# Building a nanobody interface on a small helical protein

How does a binder hold a surface that is greasy in one spot and acidic in the next? The target here, a putative Fis-like DNA-binding protein from Gammaproteobacteria, poses that problem. Its helices show small hydrophobic side chains and a few larger ones, with glutamates and an aspartate close by. A good partner must cover the greasy parts and still offer the acids something polar or positive.

The binder is a nanobody that reaches the target mainly through its three CDR loops. Structures and binding effects alike are computed from models, and no experiment has tested them. Both chains are numbered sequentially from their first residue, so the nanobody numbers follow no antibody scheme.

Target sequence: MDRAVRHYFAQLQGEQPSQVYDMVLAEMEKPLLSVVLEYTRGNQTRAAEILGLNRGTLRKKLKAHGLMSE

Starting nanobody sequence: QVQLQESGGGLVQAGGSLRLSCAASGSTGGIVLSGWYRQAPGKEREFVAGINFFGSTFYADSVKGRFTISRDNAKNTVYLQMNSLKPEDTAVYYCAVNKNYAGPGELRRASTYSYWGQGTQVTVSS

A model of the two together, with the target as the first chain:
């Protein structure tokens, strides 16, 4: 992640950096959610407990990342 | 300003393959999102595939497993490898990029992208 963030700042070519916090967090969230879901064999209640999130927040994040089909 | 040039479209038989290219030029710094959209006659433009700055890829359900998006940073070029093509894939394919971050749910929306190519025709015959 450190190398990727440094690369982002290095390639701006005069563009102003923006929304960097959310950009980096979203990229980290996807593998984190994926691994925890694998660990719990798809049990979202157990995954929410492990992640320290409420179930509704977890579902929202899973949908946004494409890790959940309805 | 960013200029996008698509290439690689054409006529192909069902079951065949094509590789589209999108070369970016101009002020290409700060691009964080690249994607492909398509529009068939009489239909709305629809999301096909996207790739973010970190290399994470996203696909429409209709093309998942058949299409692959990739990027060559040295050439400022994004590719769409299209395999197992169907007549339903016939459309004008557009490349698009954006310099502002958009979350995973927003990258599928055409309004997220500020720069668009002119389009390349893909025709899949039965």
């Amino acid at each position: 992640m450190d190398r990727a963030v440094r690369h982002y700042f290095a390639q701006l070519q005069g563009e102003q950096p923006s929304q960097v916090y959310d950009m980096v967090l979203a990229e980290m969230e996807k593998p984190l959610l994926s691994v925890v879901l694998e660990y719990t064999r798809g049990n979202q209640t157990r995954a929410a407990e492990i992640l320290g999130l409420n179930r509704g927040t977890l579902r929202k994040k899973l949908k946004a990342h494409g890790l959940m089909s309805e | 300003q960013v200029q996008l040039q698509e290439s690689g479209g054409g006529l192909v038989q069902a079951g065949g393959s094509l590789r589209l290219s999108c070369a970016a030029s101009g002020s290409t710094g700060g691009i964080v999102l690249s994607g492909w959209y398509r529009q068939a006659p009489g239909k709305e433009r629809e999301f096909v595939a996207g790739i973010n700055f970190f290399g994470s890829t996203f696909y429409a359900d209709s093309v998942k497993g058949r299409f692959t998006i990739s990027r060559d940073n040295a050439k400022n070029t994004v590719y769409l490898q299209m395999n197992s093509l169907k007549p339903e894939d016939t459309a004008v394919y557009y490349c698009a990029v954006n310099k502002n971050y958009a979350g995973p749910g927003e990258l599928r929306r055409a309004s997220t992208y500020s720069y668009w190519g002119q389009g390349t025709q893909v025709t899949v015959s039965s």

The starting nanobody is the first running best. Each step alters the running best, and a substitution is carried forward only if the new design replaces it.

## Step 1: Gly30→His / Phe54→Trp

How does Gly30→His / Phe54→Trp compare with the running best? In the nanobody, Gly30 (CDR1) forms backbone hydrogen bonds with target Gln11, and Phe54 (CDR2) rests against Met1, Ala4, Met23 and Glu27.

It probably underperforms, so the starting design stays. The model cannot place either new side chain reliably. Both are larger than what they replace, and may simply fit poorly.

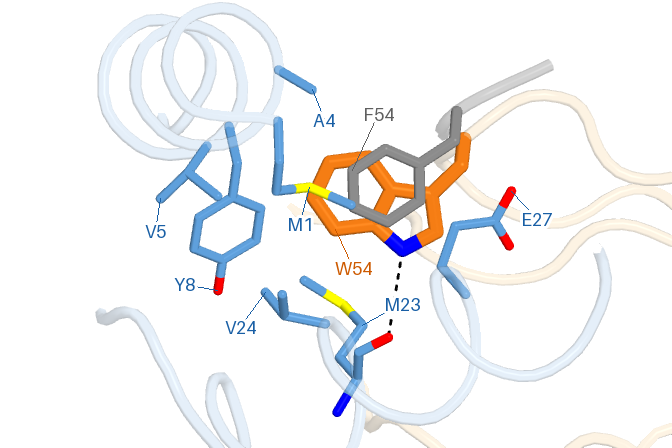
Phe54→Trp in the nanobody, old side chain gray and new one orange, with target residues Met1, Ala4, Val5, Tyr8, Met23, Val24 and Glu27 in blue. Throughout, dashed lines are the polar contacts of just the one model drawn; only those that persist from model to model count as bonds in the text.

## Step 2: Phe53→Trp / Tyr101→His / Gly103→Met

Is the Phe53→Trp / Tyr101→His / Gly103→Met variant worth synthesizing if the goal is a stronger predicted affinity? Phe53 (CDR2) lies against target His7, Tyr8 and Gln11. Tyr101 (CDR3) covers Gln19, Asp22 and Met23, while Gly103 (CDR3) has no steady contact.

Yes, likely worth it: predicted binding improves, and this becomes the running best. Trp53 now covers Ala4, Val5, Met23, Val24 and Glu27. His101 keeps its neighbors and adds a backbone hydrogen bond to Gln19, and Met103 reaches Ala26, Ala64 and His65. Extra hydrophobic surface at 53 and 103 is a plausible reason, though the three changes are not separated. Some packing by Phe54, Lys99 and Pro104 is lost.

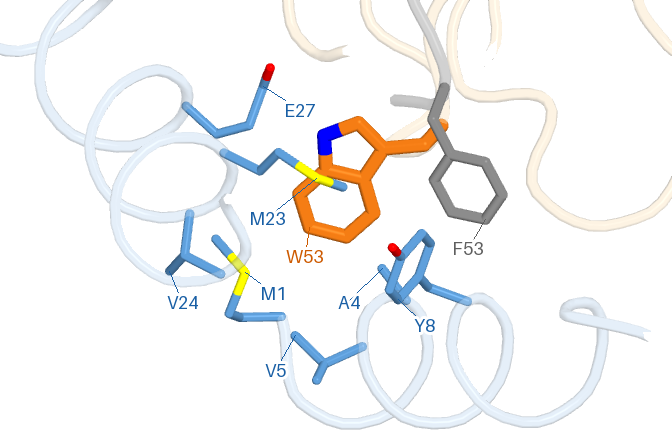
Phe53→Trp in the nanobody, with target residues Met1, Ala4, Val5, Tyr8, Met23, Val24 and Glu27.

## Step 3: Gly29→Asn / Asn100→Asp

Say we engineer Gly29→Asn / Asn100→Asp into the binder. Gain, loss, or no real change? Gly29 (CDR1) only grazes target residues Gln11, Leu12, Gln13 and Glu15, and Asn100 (CDR3) only grazes Gln19.

A loss, by prediction; the running best stays. Asn29 settles against Leu12 and Gln13, Asp100 lightly meets Ser18 and Gln19, and Trp53 gains Tyr8. Gly30 loses its backbone hydrogen bond with Gln11. With contacts both won and lost, the cause stays unclear.

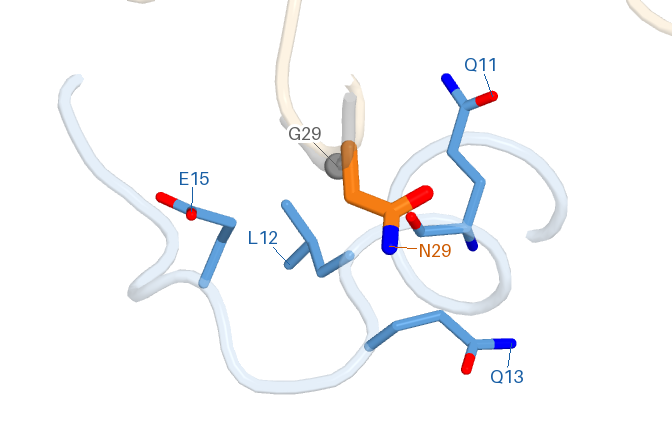
Gly29→Asn in the nanobody, with target residues Gln11, Leu12, Gln13 and Glu15.

## Step 4: Gly30→Arg / Phe58→Leu / Gly105→Ser

How does Gly30→Arg / Phe58→Leu / Gly105→Ser change predicted affinity for the target? Gly30 shares a backbone hydrogen bond with target Gln11, Phe58 (CDR2) rests against Lys30, and Gly105 (CDR3) shares a backbone hydrogen bond with Ala64.

It probably lowers it, and the running best is unchanged. Arg30 does engage Leu12, Glu15 and the backbone of Gln16, and Ser105 adds contacts with Ala64. But Leu58 loses Lys30, and Trp53 shifts: it gives up its packing on Ala4, Val5 and Met23, and gains His7 and a hydrogen bond to the backbone of Ala4. That lost hydrophobic cover may outweigh the new polar contacts.

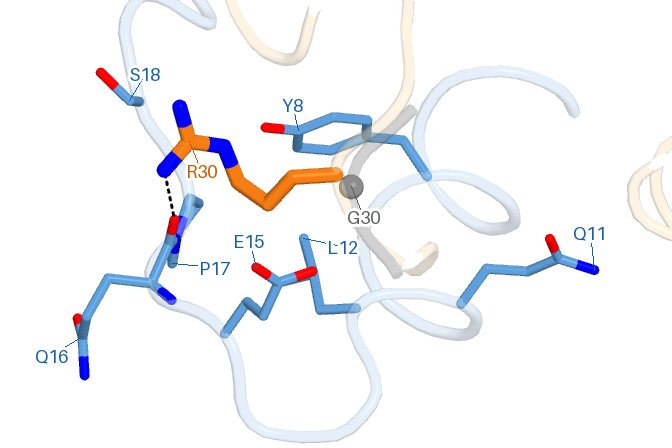
Gly30→Arg in the nanobody, with target residues Tyr8, Gln11, Leu12, Glu15, Gln16, Pro17 and Ser18.

## Step 5: Phe54→Tyr / Gly105→His

Is the Phe54→Tyr / Gly105→His variant predicted to be worse at binding the target than the running best? Phe54 now covers target Met1, Ala4 and Glu27, and Gly105 pairs with the backbone of Ala64.

No, it is predicted to be about equivalent, so the running best is kept. Tyr54 covers the same three residues, as might be expected from an aromatic ring of similar size. His105 keeps the backbone pairing and adds packing and a side-chain hydrogen bond to the backbone of Ala64, with no predicted benefit overall.

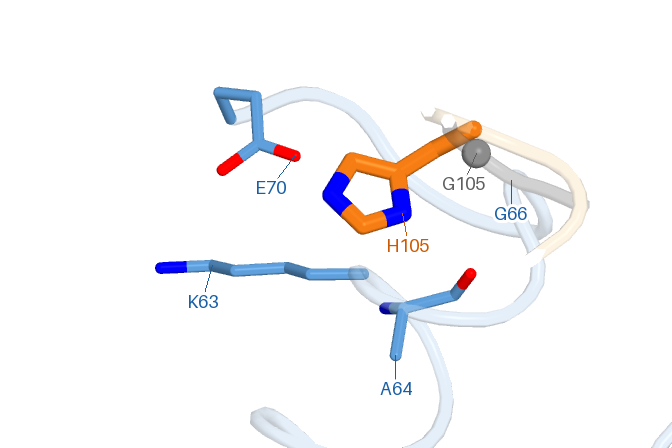
Gly105→His in the nanobody, with target residues Lys63, Ala64, Gly66 and Glu70.

## Step 6: Trp53→Gln / Gly105→Thr

How does Trp53→Gln / Gly105→Thr compare with the running best? Trp53 spans target Ala4, Val5, Met23, Val24 and Glu27, and Gly105 holds its backbone bond with Ala64.

It probably underperforms by a wide margin, and the running best stays. Neither new residue gets a trustworthy position. Glutamine is polar and has no aromatic ring, which likely suits this greasy patch poorly, though Thr105 may share the blame.

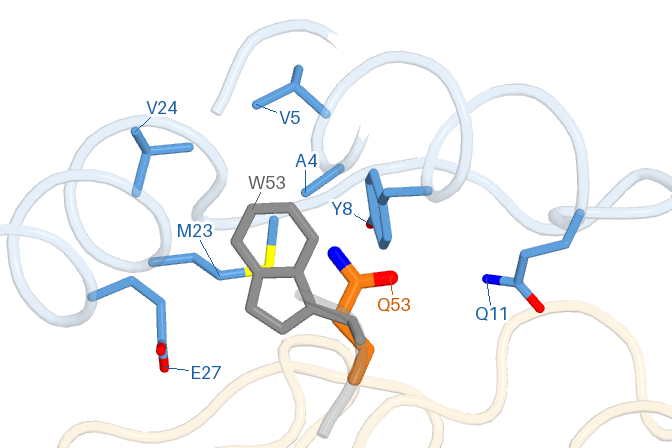
Trp53→Gln in the nanobody, with target residues Ala4, Val5, Tyr8, Gln11, Met23, Val24 and Glu27.

## Step 7: Gly29→Thr / Lys99→Arg

Is the Gly29→Thr / Lys99→Arg variant worth synthesizing if the goal is a stronger predicted affinity? Gly29 lightly touches target Gln11 through Gln13 and Glu15; Lys99 (CDR3) forms a salt bridge with Glu15.

No, it probably binds much worse, and the running best holds. The model is unsure where both new side chains go. Arginine keeps the positive charge, so lost charge is not the explanation, and the contacts suggest no other.

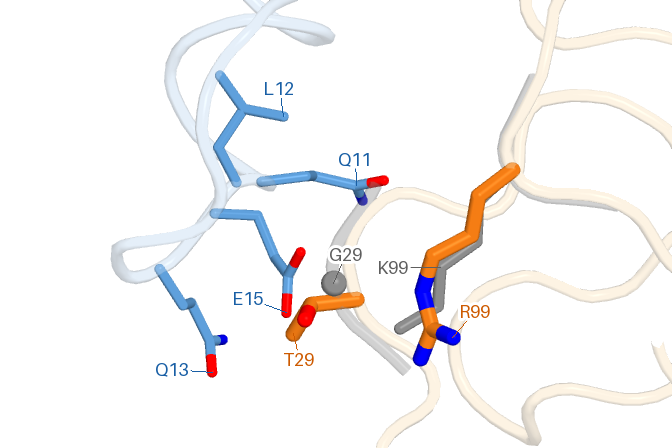
Gly29→Thr and Lys99→Arg in the nanobody, with target residues Gln11, Leu12, Gln13 and Glu15.

## Step 8: Thr28→Gln / Gly30→Leu / Pro104→Arg

Say we engineer Thr28→Gln / Gly30→Leu / Pro104→Arg into the binder. Gain, loss, or no real change? Thr28 (CDR1) brushes target Gln13, Gly30 bonds with the backbone of Gln11, and Pro104 (CDR3) lies against His65.

A large predicted loss; the running best remains. None of the three can be placed with confidence. All are bulkier than the originals and may crowd the interface, but the step cannot say which matters most.

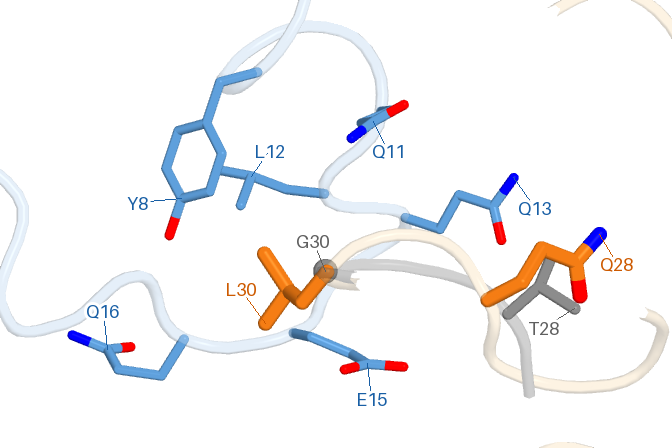
Gly30→Leu and Thr28→Gln in the nanobody, with target residues Tyr8, Gln11, Leu12, Gln13, Glu15 and Gln16.

## Step 9: Trp53→Phe / His101→Tyr

How does Trp53→Phe / His101→Tyr change predicted affinity for the target? Trp53 covers target Ala4, Val5, Met23, Val24 and Glu27. His101 lies against Gln19, Asp22 and Met23, with a backbone hydrogen bond to Gln19.

It probably lowers it, so both residues stay as they were. Phe53 moves to His7, Tyr8 and Gln11, while Tyr101 keeps the hydrogen bond but now covers Met23 and Ala26. Phe54 gains Met23 and Val24, and Lys99 gains packing on Glu15. The smaller ring at 53 may leave hydrophobic surface less well covered.

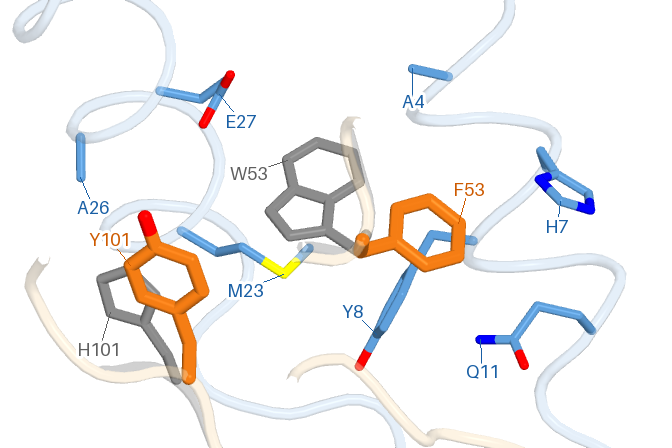
Trp53→Phe and His101→Tyr in the nanobody, with target residues Ala4, His7, Tyr8, Gln11, Met23, Ala26 and Glu27.

## Step 10: Phe54→Val / Pro104→Leu

Is the Phe54→Val / Pro104→Leu variant predicted to be worse at binding the target than the running best? Phe54 covers target Met1, Ala4 and Glu27, and Pro104 covers His65.

Yes, it is predicted to be worse, and the running best stays. Val54 retains only Glu27, while Leu104 keeps His65. Trp53 gains Tyr8 and Lys99 gains packing on Glu15, but Gly30 loses its bond with Gln11. Valine is smaller and not aromatic, which likely explains the thinner cover at 54.

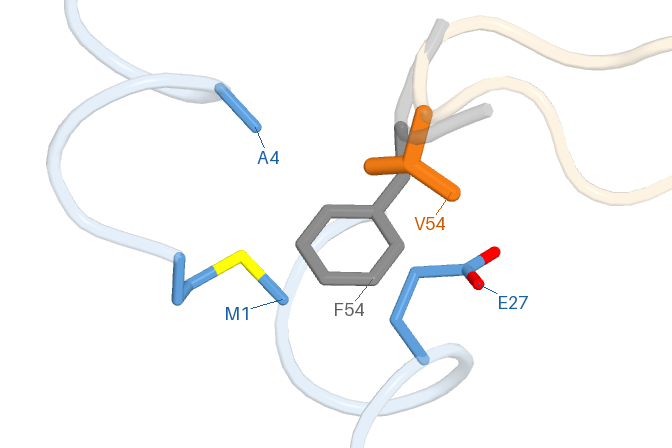
Phe54→Val in the nanobody, with target residues Met1, Ala4 and Glu27.

## Step 11: Trp53→Leu / Met103→Gly

How does Trp53→Leu / Met103→Gly compare with the running best? Trp53 spans target Ala4, Val5, Met23, Val24 and Glu27; Met103 rests against Ala26, Ala64 and His65.

It probably underperforms badly, and the running best is kept. The model gives no dependable placement for either residue. Both substitutions remove side-chain bulk from hydrophobic contacts, a likely cost, though their shares cannot be told apart.

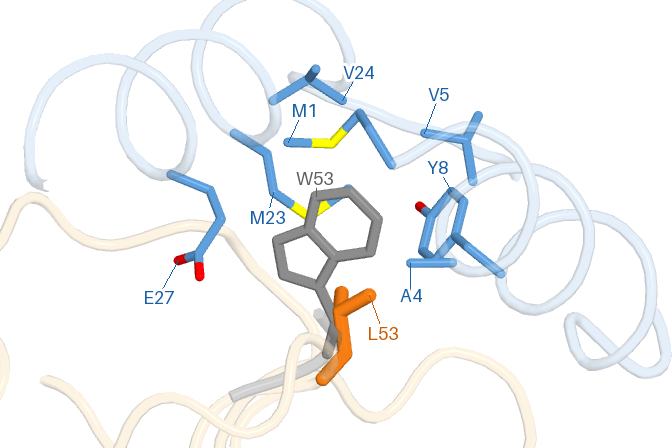
Trp53→Leu in the nanobody, with target residues Met1, Ala4, Val5, Tyr8, Met23, Val24 and Glu27.

## Step 12: Gly30→Ser / Val32→Ala / Asn52→Arg

Is the Gly30→Ser / Val32→Ala / Asn52→Arg variant worth synthesizing if the goal is a stronger predicted affinity? Gly30 bonds with the backbone of target Gln11, Val32 (CDR1) lies against Tyr8 and Met23, and Asn52 (CDR2) hydrogen-bonds to Glu27.

No, it probably binds far worse, and nothing is carried forward. The new residues' positions are all uncertain. Alanine offers less hydrophobic surface than valine, which may contribute, but any of the three could be responsible.

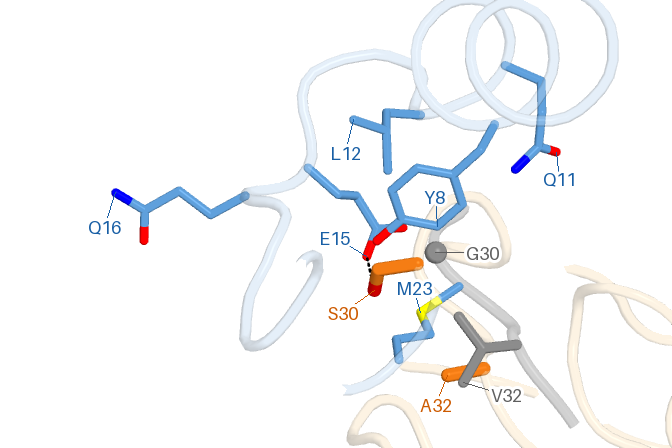
Gly30→Ser and Val32→Ala in the nanobody, with target residues Tyr8, Gln11, Leu12, Glu15, Gln16 and Met23.

## Step 13: Gly29→Asp / Ser56→Glu / Met103→Tyr

Say we engineer Gly29→Asp / Ser56→Glu / Met103→Tyr into the binder. Gain, loss, or no real change? Gly29 grazes target residues including Glu15, Ser56 (CDR2) hydrogen-bonds to Glu27, and Met103 covers Ala26, Ala64 and His65.

A large loss, by prediction; the running best stands. No new side chain is placed reliably. Two added acids near the target's Glu15 and Glu27 probably bring repulsion, though Tyr103 could also contribute.

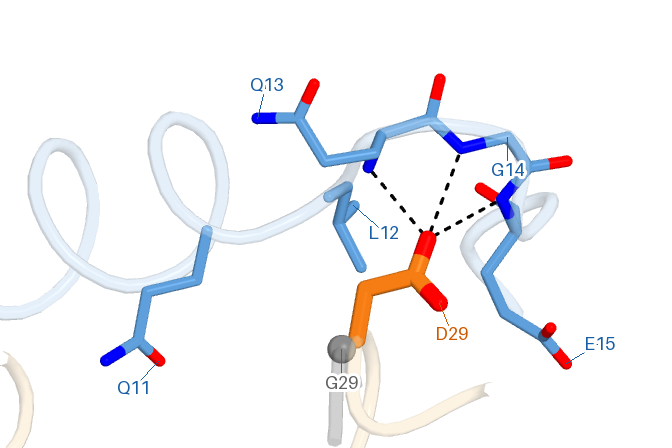
Gly29→Asp in the nanobody, with target residues Gln11, Leu12, Gln13, Gly14 and Glu15.

## Step 14: Asn98→Thr / Gly105→Ala

How does Asn98→Thr / Gly105→Ala change predicted affinity for the target? Asn98 (CDR3) has no steady contact, and Gly105 shares its backbone hydrogen bond with target Ala64.

It probably raises it, and this variant becomes the running best. Ala105 keeps the backbone bond and adds packing against Ala64, a small hydrophobic match that may help. Lys99 also packs against Glu15 again. Thr98 still touches nothing steadily, so its part is unknown.

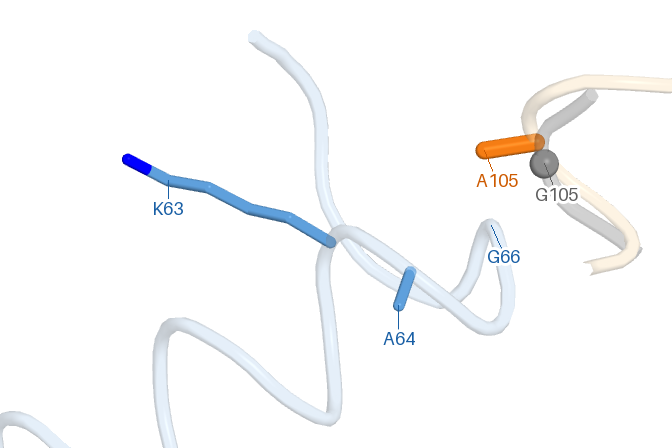
Gly105→Ala in the nanobody, with target residues Lys63, Ala64 and Gly66.

## Step 15: His101→Tyr / Ala105→Gly

Is the His101→Tyr / Ala105→Gly variant predicted to be worse at binding the target than the running best? His101 covers target Gln19, Asp22 and Met23 and has a backbone hydrogen bond to Gln19; Ala105 both bonds with and packs against Ala64.

Yes, it is predicted to be worse, so His101 and Ala105 stay. Tyr101 reproduces the contacts of His101, while Gly105 keeps only the backbone bond. The missing methyl group at 105 may account for some of the loss, but the pair is not separated.

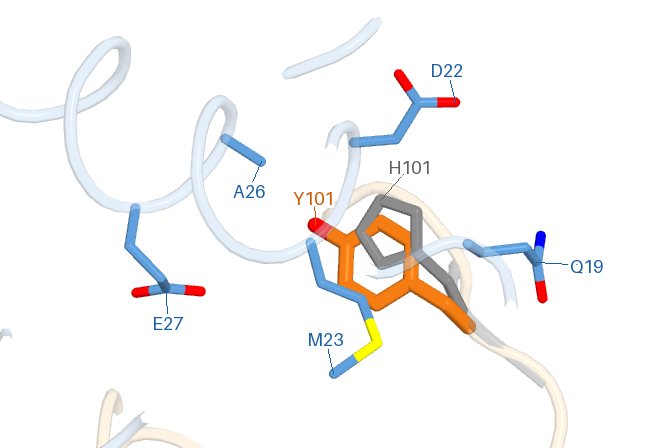
His101→Tyr in the nanobody, with target residues Gln19, Asp22, Met23, Ala26 and Glu27.

## Step 16: Thr28→Ile / Trp53→Phe

How does Thr28→Ile / Trp53→Phe compare with the running best? Thr28 brushes target Gln13, and Trp53 spans Ala4, Val5, Met23, Val24 and Glu27.

It probably underperforms, and the running best is retained. Ile28 only grazes Gln11 and Gln13. Phe53 again turns to His7, Tyr8 and Gln11, while Phe54 picks up Met23 and Val24 and Phe58 picks up Lys30. As in step 9, the smaller ring is a likely weakness, with a different partner this time.

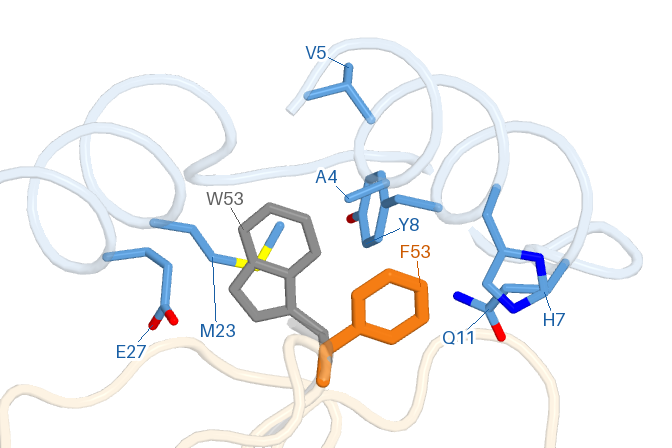
Trp53→Phe in the nanobody, with target residues Ala4, Val5, His7, Tyr8, Gln11, Met23 and Glu27.

## Step 17: Gly29→Asn / Asn52→Ser

Is the Gly29→Asn / Asn52→Ser variant worth synthesizing if the goal is a stronger predicted affinity? Gly29 lightly touches target Gln11 through Gln13 and Glu15, and Asn52 hydrogen-bonds to Glu27.

No, it probably binds far worse, and the running best stays. Yet Asn29 packs against Leu12 and Gln13 and hydrogen-bonds to Gln13, Ser52 keeps the bond to Glu27, and Trp53 and Phe58 gain Tyr8 and Lys30 respectively. The contacts do not explain so large a drop.

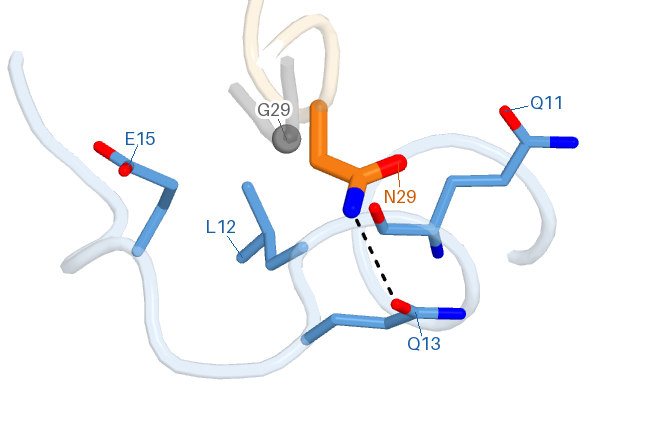
Gly29→Asn in the nanobody, with target residues Gln11, Leu12, Gln13 and Glu15.

## Step 18: Gly30→Ser / Leu107→Glu

Say we engineer Gly30→Ser / Leu107→Glu into the binder. Gain, loss, or no real change? Gly30 now only grazes target Gln11, Leu12 and Glu15, and Leu107 (CDR3) has no steady contact.

A gain, by prediction, and this variant becomes the running best. Ser30 packs against Glu15 and hydrogen-bonds to it through both backbone and side chain. Gly29 adds a backbone bond to Glu15, and Trp53 gains Tyr8, while Val32 loses Tyr8 and Lys99 loses its packing on Glu15. A small polar residue beside an acid is a plausible benefit. Glu107 still makes no steady contact, so its role is open.

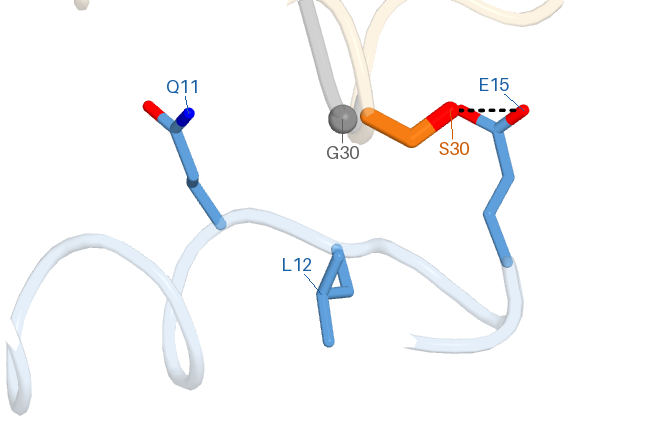
Gly30→Ser in the nanobody, with target residues Gln11, Leu12 and Glu15.

## The design that results

The overall best is the step 18 variant. It differs from the start by Gly30→Ser, Phe53→Trp, Asn98→Thr, Tyr101→His, Gly103→Met, Gly105→Ala and Leu107→Glu. It is predicted to bind far better than the starting design, with moderate confidence in the modeled interface.

Final nanobody sequence: QVQLQESGGGLVQAGGSLRLSCAASGSTGSIVLSGWYRQAPGKEREFVAGINWFGSTFYADSVKGRFTISRDNAKNTVYLQMNSLKPEDTAVYYCAVTKNHAMPAEERRASTYSYWGQGTQVTVSS

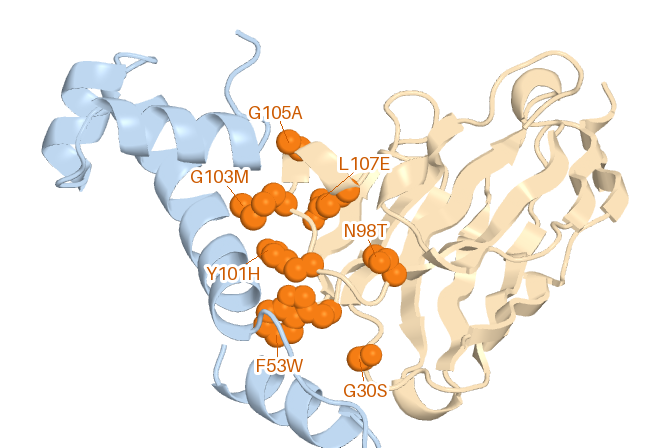
The whole final complex, target pale blue and nanobody pale orange, with the side chains that differ from the start shown as orange spheres.

## What this target wants from a binder

The predictions favor a broad aromatic residue at position 53 in CDR2. Trp53 covers Ala4, Val5, Tyr8, Met23, Val24 and Glu27 of the target, and every variant that replaces it with Phe, Gln or Leu is predicted to be worse, always alongside another change. Position 54 also appears to want an aromatic ring: Tyr looks equivalent to Phe in the one paired change that tries it, while Trp and Val appear only in weaker variants.

In CDR3, Met103 supplies hydrophobic cover for Ala26, Ala64 and His65, and Ala105 adds a small contact to its backbone bond with Ala64. His101 is favored over Tyr in each combination tried, although the contacts do not clearly show why.

The target's acids call for polar or positive partners. Lys99 forms a salt bridge with Glu15, Ser30 hydrogen-bonds to the same residue, and Asn52 and Ser56 hydrogen-bond to Glu27. Ser30 also appears in the poor variant of step 12, so its value may depend on what accompanies it.

The predictions advise against adding acids near Glu15 or Glu27, trimming Trp53, or putting bulky residues at 30. They also favor leaving Gly29 alone, since Asn, Thr and Asp all appear only in weaker variants. Because every step combines changes, these remain leanings, and single substitutions would be the clearest way to test them.